Interviewer: The target is a DUF222 domain-containing protein from Curtobacterium, or possibly one domain of it: MTEEHAHHRPEDDAARLGLVVVGEAAALHSGDDASLDASEQNIRETVDDLVDEPLTDRQEEVVERLAAAGGTLTAGLSGALAATTDRSVDDVLGGAARSVVWQQRLSQEREDAGRQQPEHQDDDGRGEG

The starting design is a 64-residue minibinder: MIEAIESFREMAKAAMKIIKEEDDDDDDDDDDKKKANEKILKIIYYFAEIMTGFFEDIIREILN

This is the structural model for those sequences.
Amino acid sequence: MTEEHAHHRPEDDAARLGLVVVGEAAALHSGDDASLDASEQNIRETVDDLVDEPLTDRQEEVVERLAAAGGTLTAGLSGALAATTDRSVDDVLGGAARSVVWQQRLSQEREDAGRQQPEHQDDDGRGEG
Amino acid sequence: MIEAIESFREMAKAAMKIIKEEDDDDDDDDDDKKKANEKILKIIYYFAEIMTGFFEDIIREILN
């Protein structure tokens, strides 16, 4: 039970969704309808996998729309960066995936630091406990 | 470009508001469903944080 509870931290799930969004941007740049269809199905499946209870149709729709907006924005920004720096879009999107993972680690460290700072309560801060 | 990041952040806020409004019903199924809704809200919050940081980094590179 406790082991199962620890499998899916929100930060990890958020990064997984972020990587799927980078994949959507790649599909948008491909110009291939089959790739875009597969990516949008992957978004839907990822959203469904985020929680154990079924989302309502409304809840699922808003999360999927947010992910799609992220994919469109990622595609636009990655295309602009590729053009500005004379890099291939594929190279830029590889960096985007690494940046998402980096941001996930920063978010987890910020969250972990917030939980662990009270651990010094026994040293000096409180007198009687 | 900067306006697009702000629009994305507003979409994330709107999504969280919609999910929270659907959780407002008084209802028998409170523990498991409430935990799932709290989890999805946290996921959206961290997703927006992660993606916004990434978007800002790209824009900084473009404008540099």

Where does it sit?

Designer: Its two helices lie against a mostly helical site, rich in leucine, valine and alanine and bordered by polar and charged residues. All structures and binding outcomes here are computed predictions, with nothing measured experimentally.

Interviewer: Each step is compared with the baseline, the best design so far. The first mutation is A4D, in binder helix 1, where Ala4 rests against the target's Leu73. Would this variant be expected to bind better or worse?

Designer: Better, by prediction, so A4D enters the baseline. Asp4 touches the same leucine and gains no hydrogen bond or salt bridge, so the contacts don't explain the improvement. Perhaps a larger side chain with a polar end suits this spot.

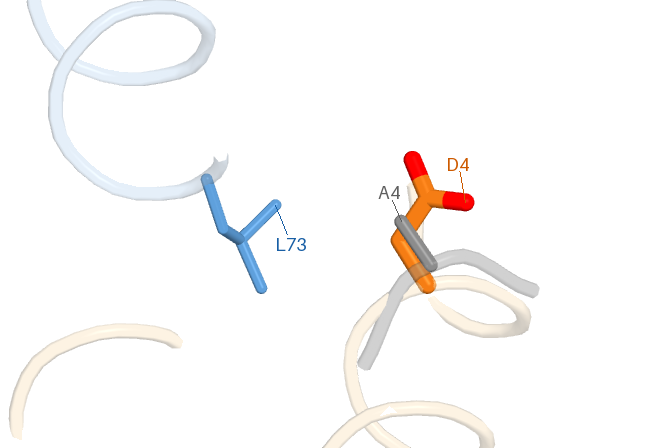
A4D is shown beside target Leu73, with the old side chain in gray, the new one in orange and the target residue in blue. These views use one predicted model apiece and draw its polar contacts as dashes; the discussion ignores those that don't recur across predictions.

Interviewer: R60Y replaces an arginine in binder helix 2 that has no lasting contact with the target. Is predicted binding up, down or flat?

Designer: Flat, and Arg60 stays. Tyr60 doesn't engage the target either, which probably explains why trading a charge for an aromatic ring matters so little.

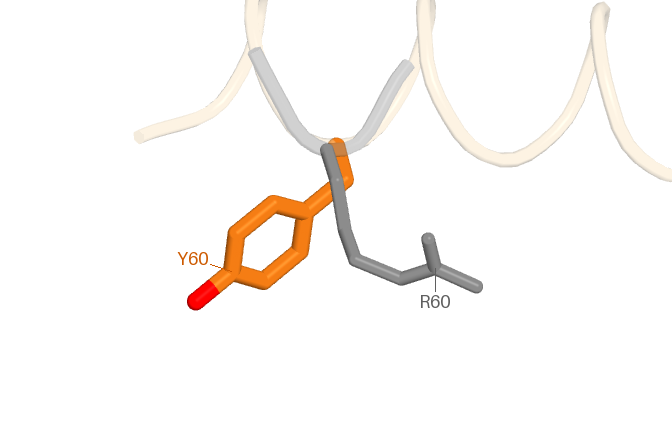
R60Y is shown with no target residue near enough to draw.

Interviewer: The binder's Ile40, in helix 2, lies against target Leu50 and Val51. Tell me what I40L does to modelled affinity.

Designer: It leaves it about unchanged, so Ile40 remains. Leu40 keeps Leu50 but loses Val51. Elsewhere, binder Met11 reaches target Arg65, while binder Met51 leaves target Val21, among other shifts. The two side chains are equally large and similarly hydrophobic, and the rearrangements may balance out.

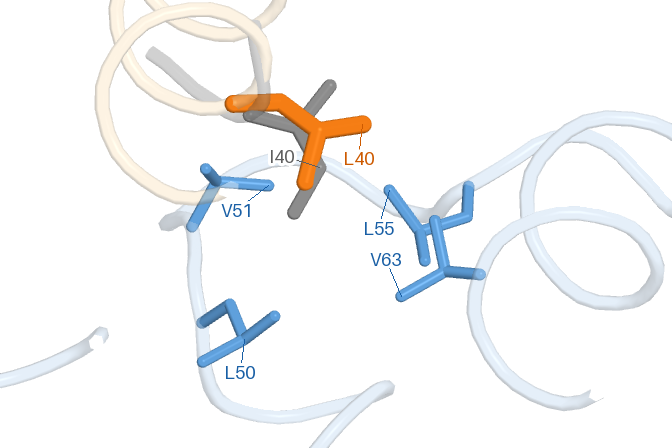
I40L is shown among target Leu50, Val51, Leu55 and Val63.

Interviewer: Further along helix 2, the binder's Phe54 meets target Thr74, Ala96, Ser99 and Val100. Does predicted binding rise after F54M?

Designer: Yes, it rises, and the baseline becomes A4D/F54M. Met54 touches the same residues, and my inference is that its flexible chain fits among them more comfortably than a rigid ring. Binder Asp57 also switches its hydrogen bond from target Gln103 to Ser99, and binder Glu49 loses one to target Ser107, so the cause may extend beyond local fit.

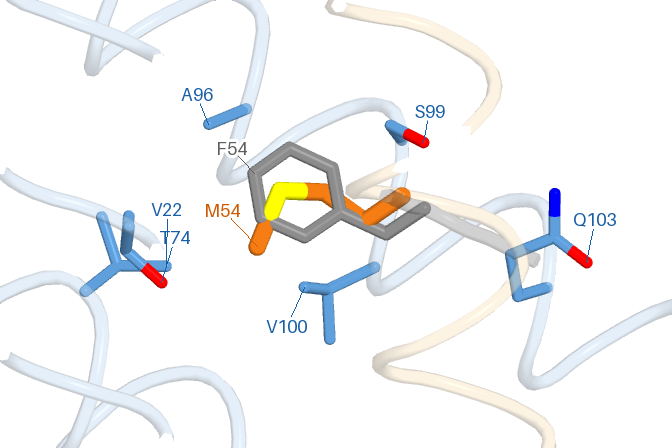
F54M is shown with target Val22, Thr74, Ala96, Ser99, Val100 and Gln103.

Interviewer: The binder's Phe47, also in helix 2, nestles among target Ala14, Leu17, Gly18, Val21, Leu66 and Ala67. Is the F47Y variant predicted to bind better or worse than the baseline?

Designer: Neither; the prediction is about the same, and Phe47 is kept. Tyr47 preserves most of that packing, loses Ala67 and hydrogen-bonds to the backbone of target Leu66. The bond may only repay the cost of taking a hydroxyl out of water and into nonpolar surroundings.

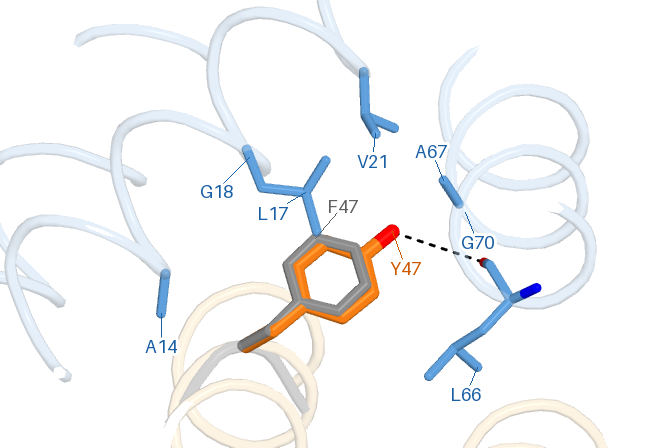
F47Y is shown amid target Ala14, Leu17, Gly18, Val21, Leu66, Ala67 and Gly70.

Interviewer: One turn along, the binder's Ile50 contacts target Ala14, Ala15, Val100, Gln103 and Gln104. Up, down or flat after I50Y?

Designer: Computed binding is flat, so the baseline holds. Tyr50 keeps those partners, adds target Glu11 and Ser107, and hydrogen-bonds to the Glu11 backbone. However, binder Phe47 loses target Ala14 and binder Met51 loses target Gly18. The bulky ring may gain its contacts at its neighbours' expense.

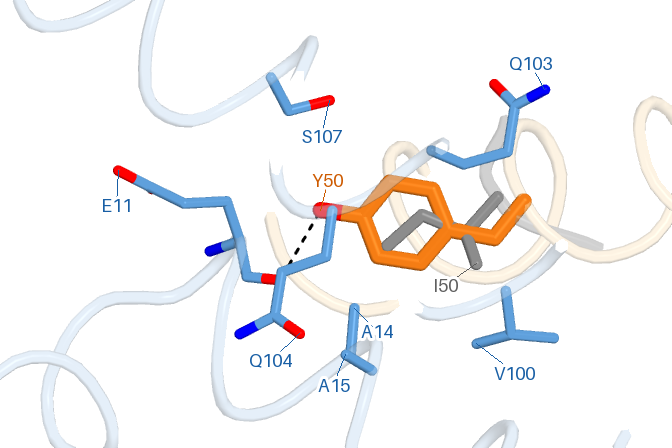
I50Y is shown with target Glu11, Ala14, Ala15, Val100, Gln103, Gln104 and Ser107.

Interviewer: In helix 1, the binder's Glu22 hydrogen-bonds to target Thr56, forms a salt bridge with Arg58 and leans on Arg58 and Gln59. What is E22D expected to do to affinity?

Designer: It leaves predicted affinity much as it is, and Glu22 stays. The shorter Asp22 gives up those interactions for a hydrogen bond to target Gln59. The salt bridge may be worth little, as is common where water competes for charged groups.

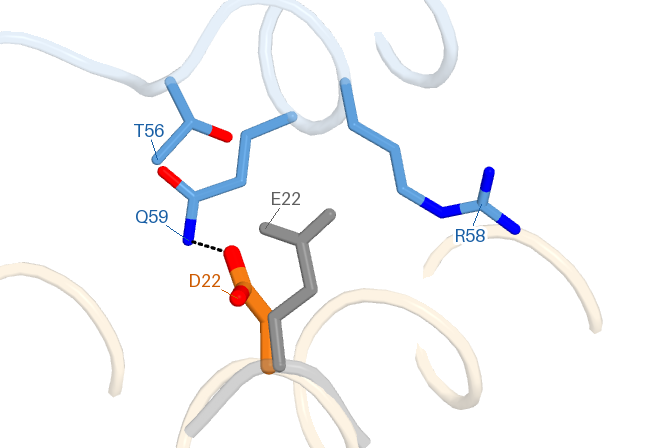
E22D is shown next to target Thr56, Arg58 and Gln59.

Interviewer: D57E lengthens the binder's Asp57, the helix 2 residue hydrogen-bonded to target Ser99. Determine whether binding is expected to rise.

Designer: No, it stays flat in the prediction, so Asp57 remains. Glu57 makes the same bond, and binder Glu22 settles against target Thr56. Either acid apparently reaches the serine, leaving little for the extra length to add.

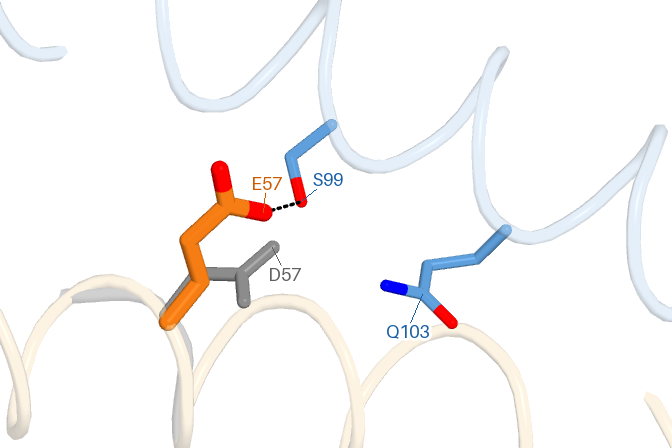
D57E is shown near target Ser99 and Gln103.

Interviewer: The binder's Phe55, in helix 2, covers target Leu73, Thr74 and Leu77. Would the F55H variant be expected to bind the target better or worse than the baseline?

Designer: Neither; it is about the same as modelled, and Phe55 stays. His55 still meets both leucines and now hydrogen-bonds to Thr74. Binder Met51 gains target Gly70, while binder Ala15 and Ile19 lose target Val62. A smaller, polar ring seems able to serve here, perhaps because gains and losses cancel.

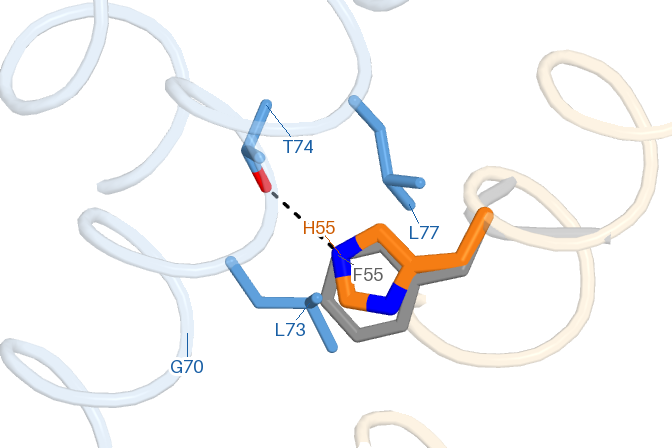
F55H is shown against target Gly70, Leu73, Thr74 and Leu77.

Interviewer: E49K reverses the charge of the binder's Glu49, which forms a salt bridge from helix 2 to target Arg110. Does computed binding go up, go down or stay flat?

Designer: It is predicted to stay flat, and Glu49 is retained. Lys49 puts a positive charge near the arginine, while binder Asp57 regains its hydrogen bond to target Gln103. That bond could compensate, or water may screen the repulsion between two flexible side chains.

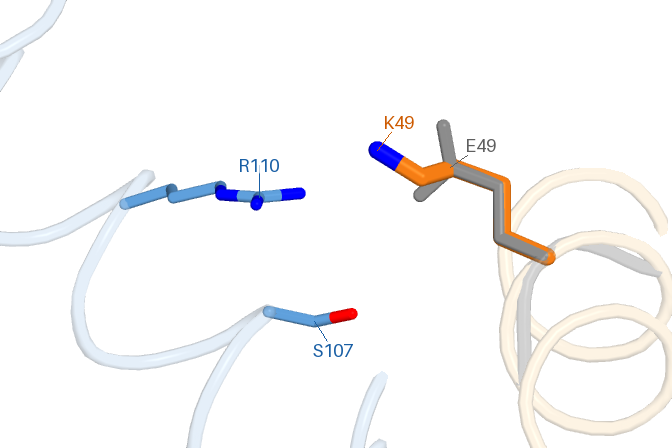
E49K is shown alongside target Ser107 and Arg110.

Interviewer: Back in helix 1, the binder's Asp4 touches target Leu73. Tell me how D4Y affects predicted affinity.

Designer: Computed affinity is essentially unchanged, so Asp4 carries on. Tyr4 lies against the same leucine. Since a neutral residue does as well, negative charge is unlikely to explain the earlier gain. Both residues are larger than alanine and have polar ends, which may be what counts.

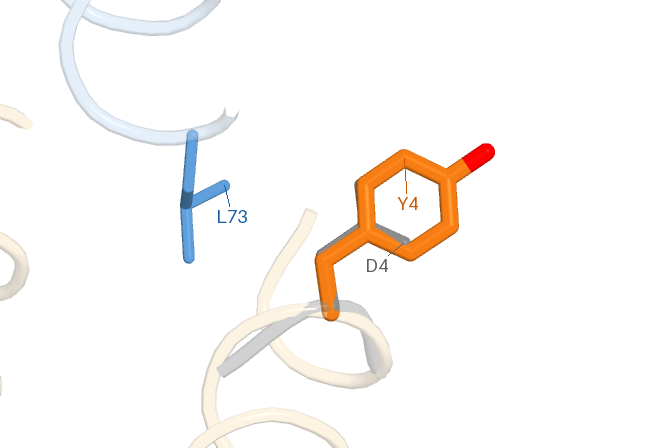
D4Y is shown beside target Leu73.

Interviewer: A15G removes the methyl group that the binder's Ala15, in helix 1, sets against target Val62. Does modelled binding rise?

Designer: No, the prediction stays level, and Ala15 remains. Gly15 only grazes the valine, suggesting that this small contact contributes little. Glycine also tends to destabilize helices, though no clear cost appears here.

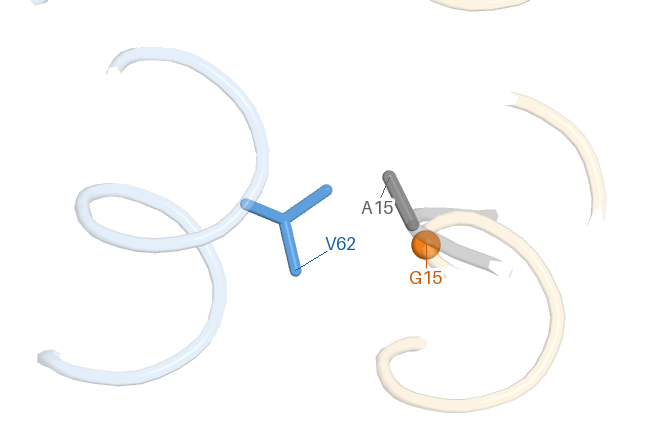
A15G is shown near target Val62.

Interviewer: E22V puts a nonpolar side chain in place of the binder's Glu22, the partner of target Thr56, Arg58 and Gln59. Is this variant expected to bind better or worse?

Designer: About the same, by prediction, so Glu22 stays again. Val22 hardly reaches those residues. Binder Ala15 and Ile19 lose target Val62, and binder Lys39 gains a hydrogen bond to the backbone of target His8. Together with E22D, this suggests that the glutamate's polar network is dispensable.

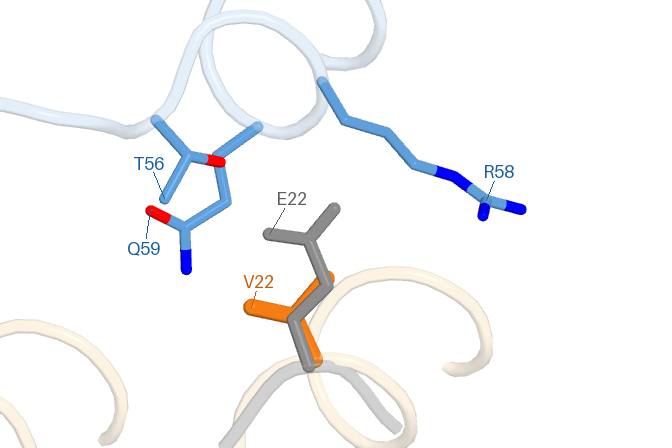
E22V is shown with target Thr56, Arg58 and Gln59.

Interviewer: The binder's Lys39, in helix 2, pairs with the charge of target Asp13, hydrogen-bonds to the Leu50 backbone and touches Val51. Up, down or flat after K39R?

Designer: Flat for modelled binding, so the baseline keeps Lys39. Arg39 preserves all of that, adding contact with target His7 and a hydrogen bond to the His8 backbone. Those additions lie near the start of the target chain, where flexibility may limit their value.

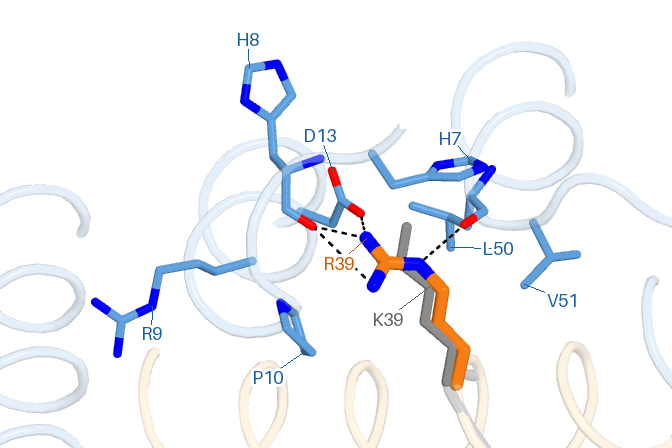
K39R is shown among target His7, His8, Arg9, Pro10, Asp13, Leu50 and Val51.

Interviewer: Toward the end of helix 2, the binder's Ile59 rests on target Leu77. What does I59T do to computed affinity?

Designer: It leaves expected affinity about where it is, and Ile59 stays. The smaller, more polar Thr59 just brushes the leucine. Binder Met1, Phe55 and Ile58 also cover that residue, which may make the isoleucine redundant.

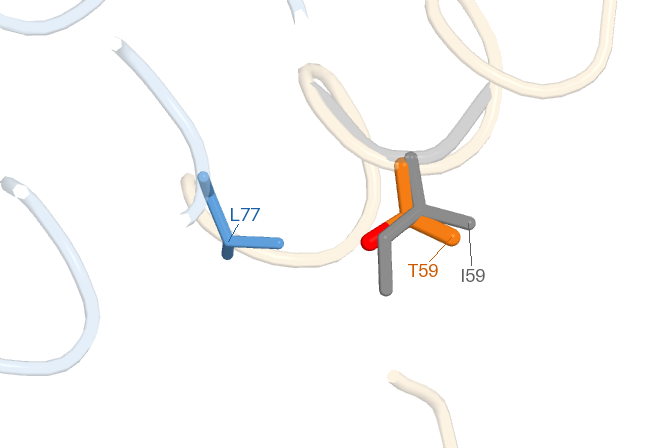
I59T is shown next to target Leu77.

Interviewer: I50L moves the branch point of the binder's Ile50, which sits among target Ala14, Ala15, Val100, Gln103 and Gln104. Determine whether modelled binding rises.

Designer: No, it is predicted to stay flat, and Ile50 is kept. Leu50 has the same partners, while binder Met51 shifts from target Gly18 to Gly70 and binder Lys39 bonds to the target's His8 backbone. With tyrosine also tolerated, covering this patch seems to matter more than exact shape.

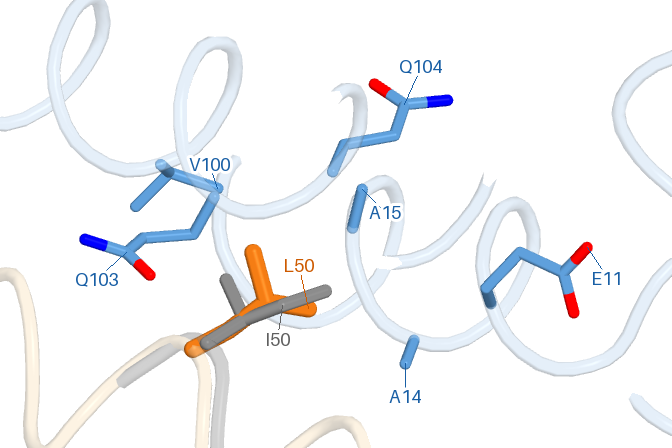
I50L is shown amid target Glu11, Ala14, Ala15, Val100, Gln103 and Gln104.

Interviewer: The binder's Lys42, in helix 2, lies along target Pro10. Is the K42R variant predicted to bind better or worse than the baseline?

Designer: Neither; computed binding is about the same, and Lys42 stays. Arg42 keeps the proline contact, and binder Glu22 picks up packing against target Thr56. Lysine and arginine both offer a long chain with a positive tip, so they probably do the same job.

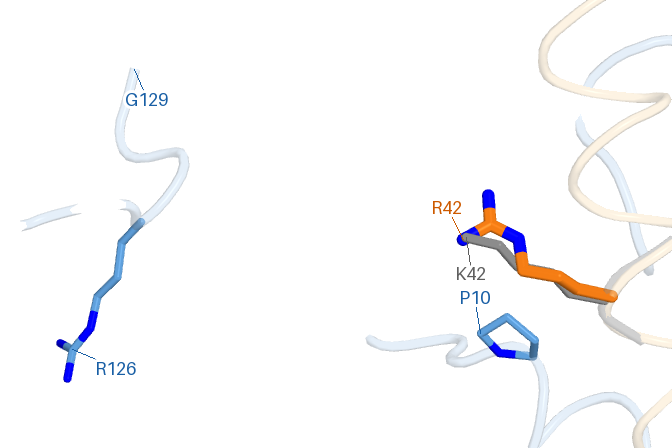
K42R is shown with target Pro10, Arg126 and Gly129.

Interviewer: Which design comes out best overall?

Designer: A4D/F54M, which is predicted to bind far better than the starting design and has a confidently modelled interface. Its sequence is: MIEDIESFREMAKAAMKIIKEEDDDDDDDDDDKKKANEKILKIIYYFAEIMTGMFEDIIREILN

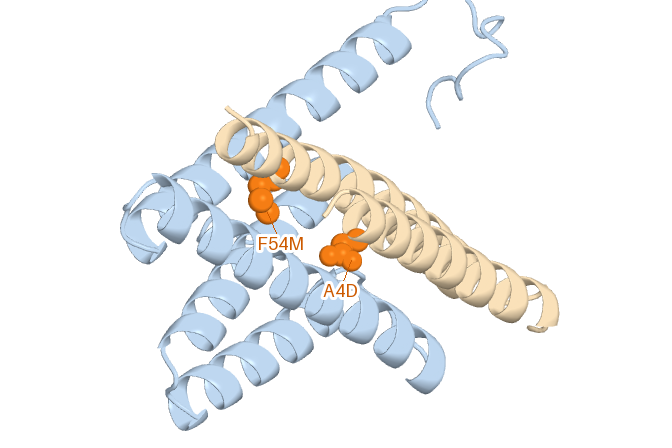
The whole final complex is shown with the target in pale blue, the binder in pale orange and the A4D/F54M side chains as orange spheres.

Interviewer: What does this target want from a binder?

Designer: The predictions favor a broad hydrophobic face. In helix 2, binder Ile43, Phe47, Ile50 and Met51 cover the target's surface around Ala14, Gly18 and Val21, while binder Phe55, Ile58 and Ile62 follow the target from Leu73 to Leu81. In helix 1, binder Phe8, Met11, Ile18 and Ile19 cover the region around target Val62 and Leu66. Most of these positions go unmutated, so their importance is inferred from contacts.

The clearest predicted preferences on the binder are flexible methionine over phenylalanine at position 54, and aspartate over alanine at position 4, where tyrosine does about as well. Position 47 accepts phenylalanine or tyrosine, position 55 phenylalanine or histidine, and position 50 several sizeable, largely hydrophobic side chains. Either lysine or arginine at position 39 can pair with target Asp13.

Interviewer: And what should a design avoid?

Designer: The predictions argue against returning to Ala4 or Phe54 in the binder. They also give little reason to chase extra hydrogen bonds at positions 39, 47, 50 or 55, or to rely on the salt bridges at 22 and 49. Each tolerated mutation is assessed singly, so several together might still carry a cost. What the predictions appear to favor is keeping the hydrophobic face and refining how side chains fit the target residues they already touch.